A nanobody against holo-[acyl-carrier-protein] synthase

The starting design is a 122-residue nanobody, modelled against a largely helical patch of holo-[acyl-carrier-protein] synthase. Every effect on binding described here comes from structure prediction, not laboratory testing. Residues are numbered sequentially along each chain, without an antibody numbering scheme.

Target sequence: MLSTGIDIIEIERIKKTINRYGNKFLNRIYSEKEIDYCHSKSNPYPSYAVRFAAKEAYIKYNEGLNGLNFKDIEIRNNQNGKPLLYIKGKKKKCSISLSHSRKNAVAVVIGGKN

Starting design: QVQLQESGGGLVQAGGSLRLSCAVSGSDFSIYDMGWYRQAPGKQREFVASITPGGNTLYRDSVKGRFTISRDNAKNTVYLQMNSLKPEDTAVYYCNAIDNSGPVYSPENDYWGQGTQVTVSS

Backbone model:
């Protein structure tokens, strides 16, 4: 039986939060690797937003945080740019897919039941 | 114990420039996300700019293009070059350091300086 989680977020919401709270917000939510990746982009906000959505999608898939912090739920890209999910440094078998438009970011997590 | 000391504030006319410095002691500077925040009287402290250990930068939209953050790891110092200053930039400017080397954020890894006053007259 498959389990799923999906989340959508307005990129402007993430942008406003970052403009208000800066690196204090970023370091609460994102890993060092995620911050370096997103900061390297000329426009970092879509990359931050879609990763926030991915963490929320994982929480829905996982039916809660279950003792995790947001930065424990880490999105990394393989050599082909495919997003992969890591939990406390361990790669998870569940699949994720990320996408964004000009205004919105969406993420989905699909896998077997825990 | 990590200590942060800001300098370089002062009074300047609108359109002018200032360079803020923040010297960090008591720890390995190279691991910190460094940031500048500001607080005007009666307002909440707000983000201005940040720089990662790898040198990647982020700016508040209202200062992008006018302010430049940089770091010199050999001198344990972060800088904020502020150009084209406006009266609305008037605030106390605070240096901030966050250790993000571990998997879990902790408030005990969040360090602040005492602040330096920047006043921009019209």

The binder uses its framework as well as its loops. Framework residues Y37, Q44, F47, R60 and D61 meet the target between K15 and K24. In CDR1, D33 hydrogen-bonds to target N27. CDR2 lies against target H39, while CDR3 covers target K24, N27 and R28 and reaches K71.

The first trial is D33Q + G102Y, and the predicted change in binding is a large decrease. Binder D33 originally hydrogen-bonds to target N27, and G102 in CDR3 grazes target K71. The variant has no reliable pose, so its contacts are unknown and neither mutation can be singled out.

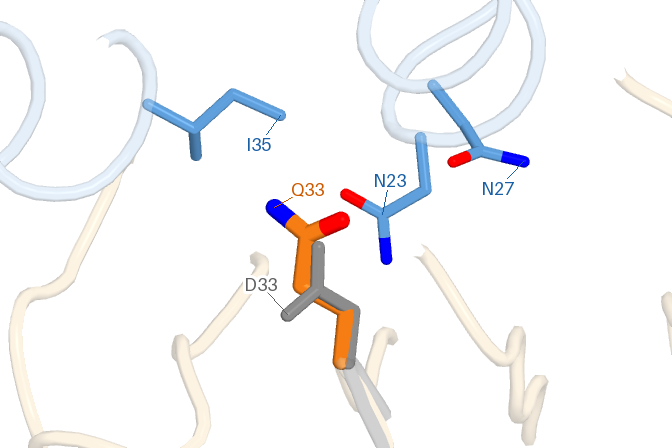
D33Q beside target N23, N27 and I35, with the old side chain gray, the new one orange and target residues blue. These views use one predicted model apiece and draw its polar contacts as dashes; a bond that most other predictions lack is treated as absent in the text.

If the binder takes on G35F in CDR1, its engagement with the target is expected to be severely impaired. The glycine sits just within reach of target N23, and with phenylalanine no convincing complex forms. There is probably too little room for a ring.

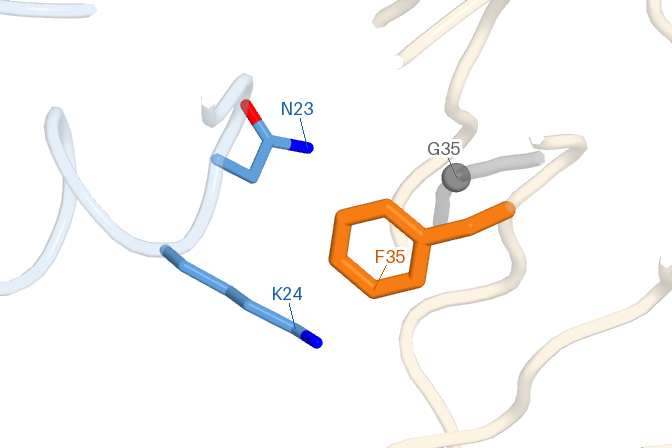
G35F with target N23 and K24.

The predicted effect of P103E + Y105D in CDR3, judged against the starting design, is a reduction in binding. Binder P103 brushes target K71 and D72, and Y105 rests on target R28. Acids might seem suited to this mostly basic patch, but the pose becomes uncertain. Losing the proline's rigidity or the tyrosine's broad surface could be responsible.

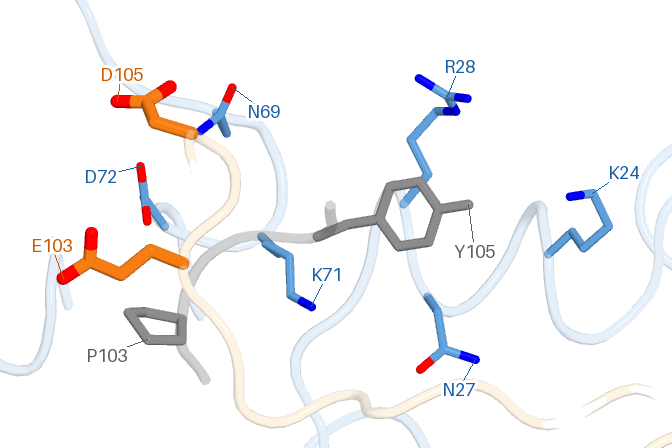
P103E + Y105D laid onto the earlier design's pose, near target K24, R28, K71 and D72.

With L58V + Y59V in CDR2, modelled binding drops sharply. Binder L58 lies against target I18 and H39, whereas Y59 only skims target N19 and Y45. The variant cannot be placed with confidence. A shorter side chain at 58 may fall short of its partners, though the second valine could also matter.

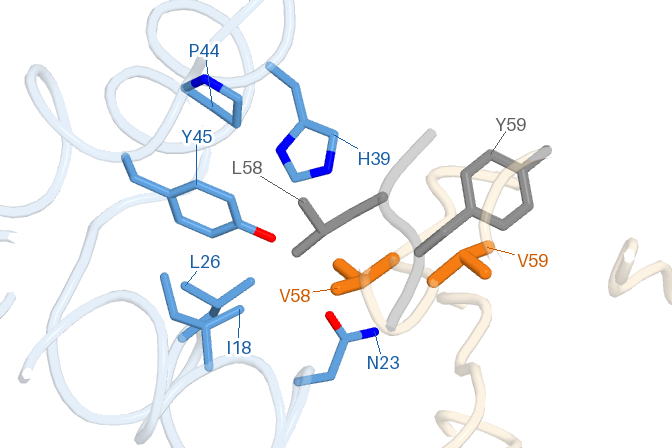
L58V + Y59V with target I18, H39, P44 and Y45.

The outcome of L58Y is a large predicted loss of binding, again without a dependable pose. This time the mutation stands alone. The space beside target I18 and H39 apparently suits leucine better than a bulky ring with a polar tip.

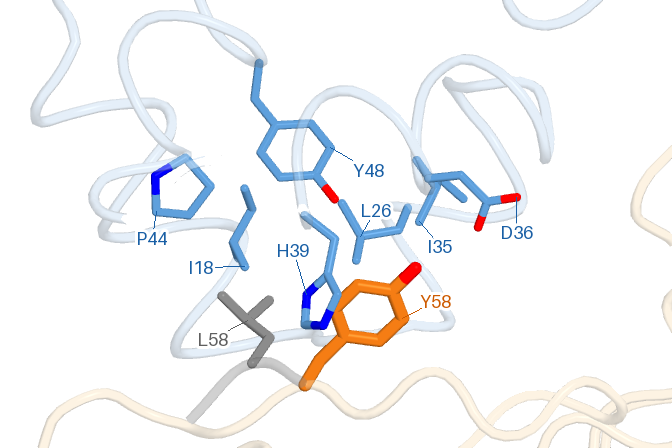
L58Y among target I18, L26, H39, P44 and Y48.

For S50L + T57A in CDR2, the computed change in binding is a steep decrease. Binder S50 sits against target N23, while T57 has little contact with target H39. No trustworthy pose emerges. Crowding of that asparagine by leucine is plausible, but the mutations are not tested separately.

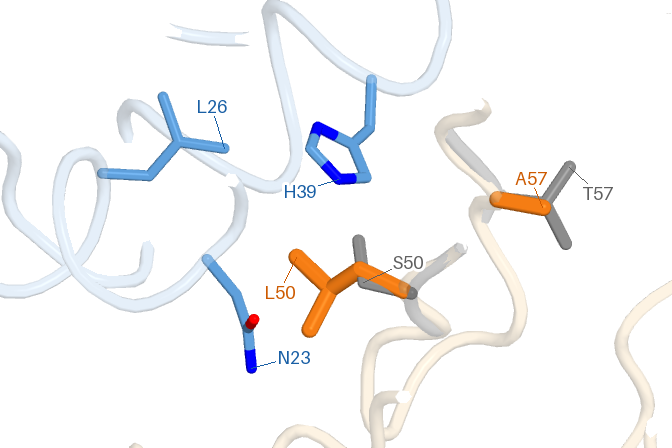
S50L + T57A laid onto the earlier design's pose, with target N23, L26 and H39.

Should the binder take on N56F, its engagement will likely be impaired. This CDR2 asparagine leans on target H39, and phenylalanine leaves the pose unresolved. With target D36 and S40 nearby, a small polar side chain may fit better.

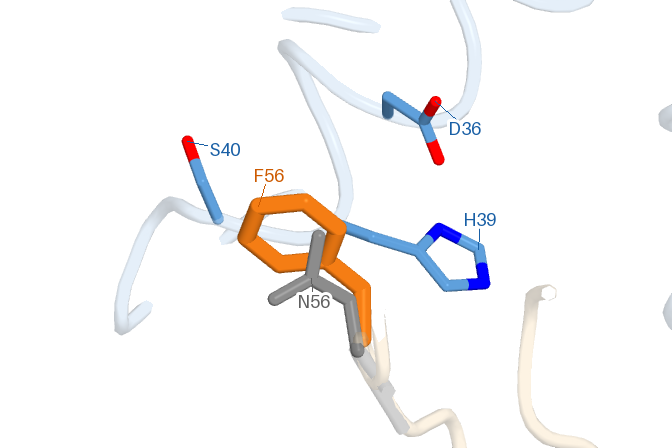
N56F laid onto the earlier design's pose, beside target D36, H39 and S40.

The effect of D33L, judged against the still unchanged starting design, is a large predicted improvement. The binder gives up its hydrogen bond from this position to target N27, and the leucine settles against target N23 and I35. Covering a hydrophobic isoleucine is probably worth more than holding a charge there, since charged groups are costly to strip of water.

The surroundings adjust too. The binder's M34 backbone gains a hydrogen bond to target N23, and Y37 and F47 pick up packing against target G22 and I18, respectively, while losing some hydrogen bonds. D33L is carried forward in the best design so far.

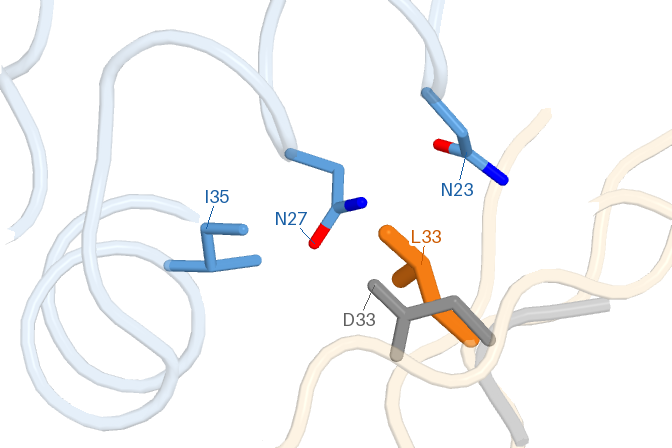
D33L with target N23, N27 and I35.

With L33Y + Y59F, predicted binding falls a long way. Binder Y33 still touches target I35, extends to N27 and E32, and bonds to N23 through its backbone. Binder F59 keeps the backbone hydrogen bond that Y59 now makes to target Y45. However, binder S50 loses its packing with target H39, and L58 with target I18 and Y48. The larger ring at 33 may push CDR2 out of place, although it is not tested alone.

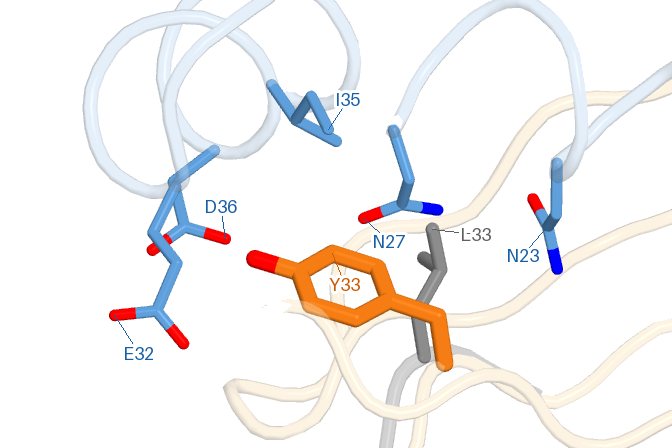
L33Y with target N23, N27, E32, I35 and D36.

The outcome of Y105F is no real change in predicted binding. The binder's ring shifts from target K24 to R28, so it lies along a long basic side chain either way. The hydroxyl seems dispensable, but with nothing gained, tyrosine stays.

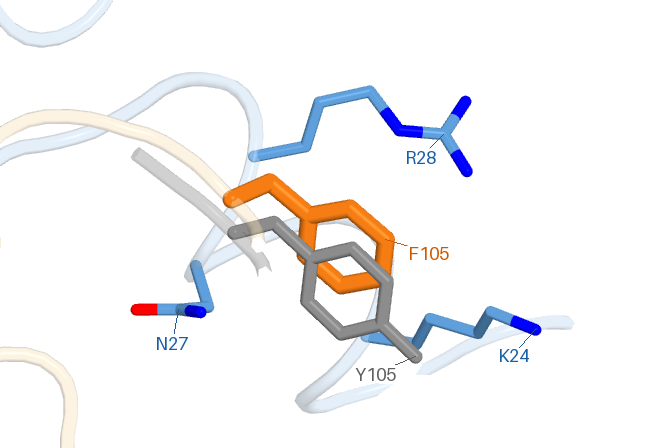
Y105F near target K24, N27 and R28.

For G54R + S106D, the predicted change in binding is an increase. Neither original residue touches the target consistently. The new arginine reaches from CDR2 to lie against target D36 and form a salt bridge, while D106 in CDR3 makes no lasting contact. That charge pair is the likeliest explanation, though the trial does not isolate it. Both mutations join the best design so far.

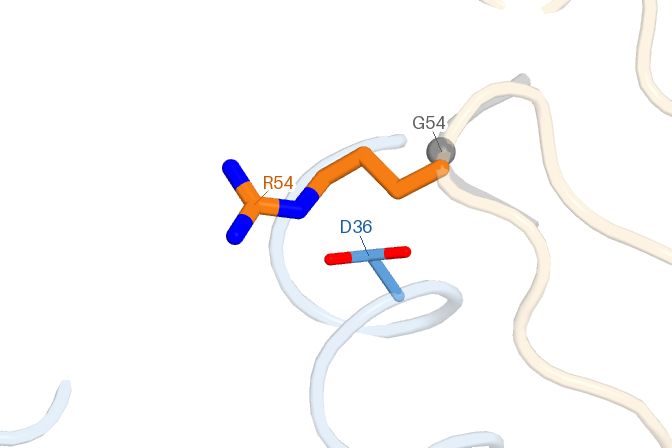
G54R with target D36.

If the binder adds D28N + Y59E, its engagement is predicted to be enhanced. Binder position 28 in CDR1 has no stable target contact before or after, and position 59 goes from a backbone hydrogen bond with target Y45 to a glancing touch. Binder Y37 regains a bond to the target's K24 backbone, but Y37 and F47 lose other contacts. These shifts do not explain the gain. Both mutations are kept.

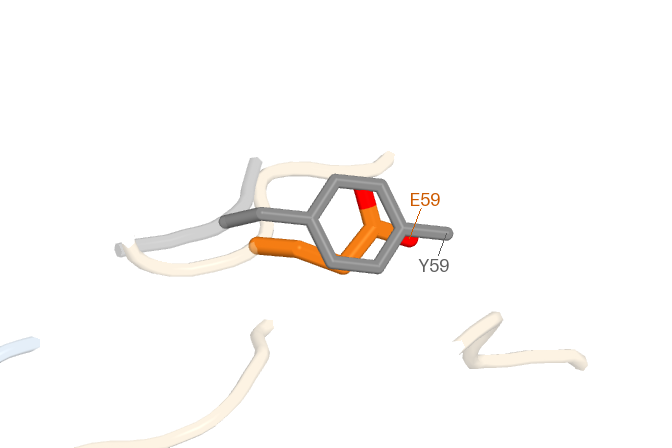
Y59E, with no target residue close enough to be drawn.

The computed effect of G102D, judged against the best design so far, is neutral. Binder G102 by now has a backbone hydrogen bond to target K71, whereas aspartate hardly meets that lysine. An opposite charge nearby does not guarantee a salt bridge, and glycine is retained.

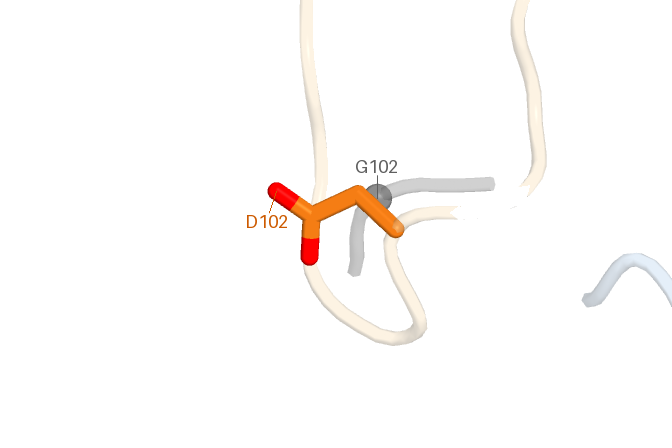
G102D, with no target residue near enough to appear.

With L33V + G102F, binding drops heavily in the model. Binder V33 loses leucine's contact with target I35 and scarcely reaches N23, while F102 preserves the backbone bond to target K71. The contacts suggest that valine is too short, though the phenylalanine may contribute.

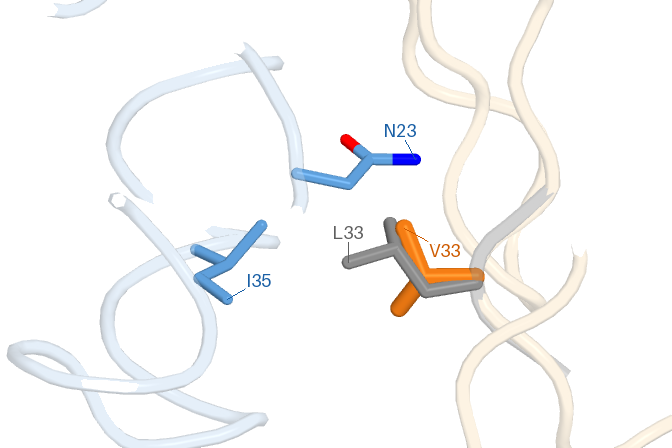
L33V with target N23 and I35.

The outcome of R54D + T57K is a major loss of predicted binding. Binder R54, the salt-bridge partner of target D36, becomes an acid, and T57, at the fringe of target H39, becomes long and positive. No credible pose remains. Repulsion from target D36 is a reasonable inference, but the lysine cannot be excluded.

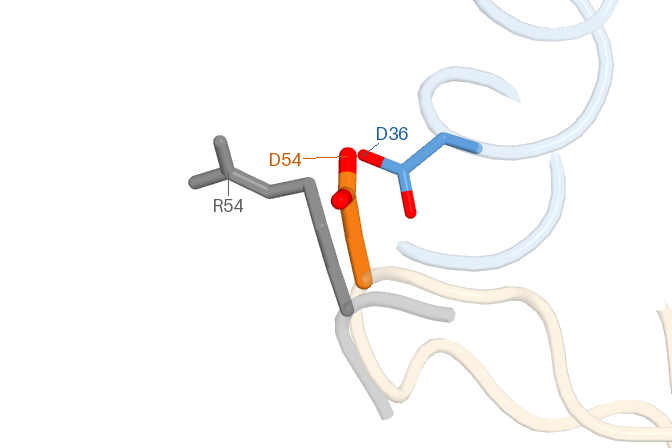
R54D laid onto the earlier design's pose, with target D36.

For L33E + G35D, the predicted change in binding is a large decrease. Binder E33 trades packing on target N23 and I35 for a hydrogen bond to N27, and D35 presses against target N23 and bonds to its side chain and backbone. Meanwhile, binder M34 and S50 lose their bonds to that asparagine, and S50 leaves target H39. The new polar contacts apparently fail to repay those losses and the burial of charge.

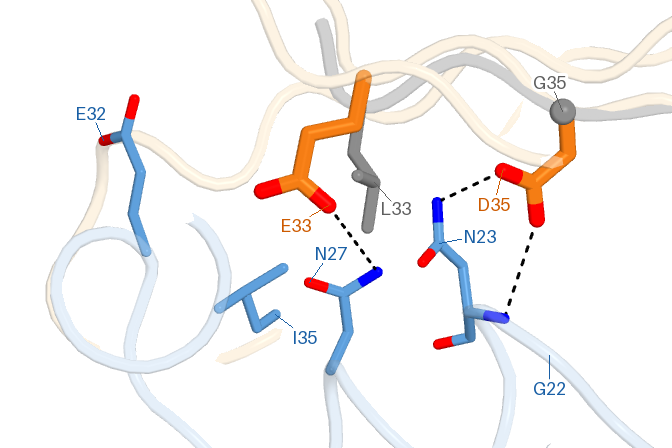
L33E + G35D with target G22, N23, N27, E32 and I35.

The best design overall carries D28N + D33L + G54R + Y59E + S106D. Its modelled interface is confident, and it is predicted to bind far better than the start.

Final design: QVQLQESGGGLVQAGGSLRLSCAVSGSNFSIYLMGWYRQAPGKQREFVASITPRGNTLERDSVKGRFTISRDNAKNTVYLQMNSLKPEDTAVYYCNAIDNSGPVYDPENDYWGQGTQVTVSS

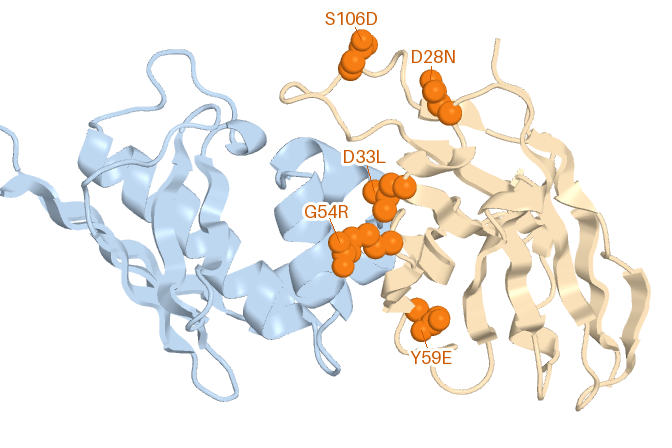
The final complex, with the target pale blue, the binder pale orange and side chains that differ from the start as orange spheres.

Against this target, the predictions favor a medium-sized hydrophobic side chain at binder position 33, with leucine covering target N23 and I35. They favor leucine at 58 against target I18, H39 and P44, and probably arginine at 54 opposite target D36. Small residues appear to suit the space near target N23 and H39: glycine at binder position 35, serine at 50 and asparagine at 56. At 105, either tyrosine or phenylalanine serves beside target R28.

Binder Y37, F47, R60 and D61 hold the target's K15 to K24 stretch, and binder D110 pairs with target K24, although none of these is varied. The predictions argue against large rings at binder positions 35, 56 and 58. Less certainly, because the mutations come in pairs, they also discourage shortening or enlarging the leucine at 33, and placing acids at 33, 35 or 54.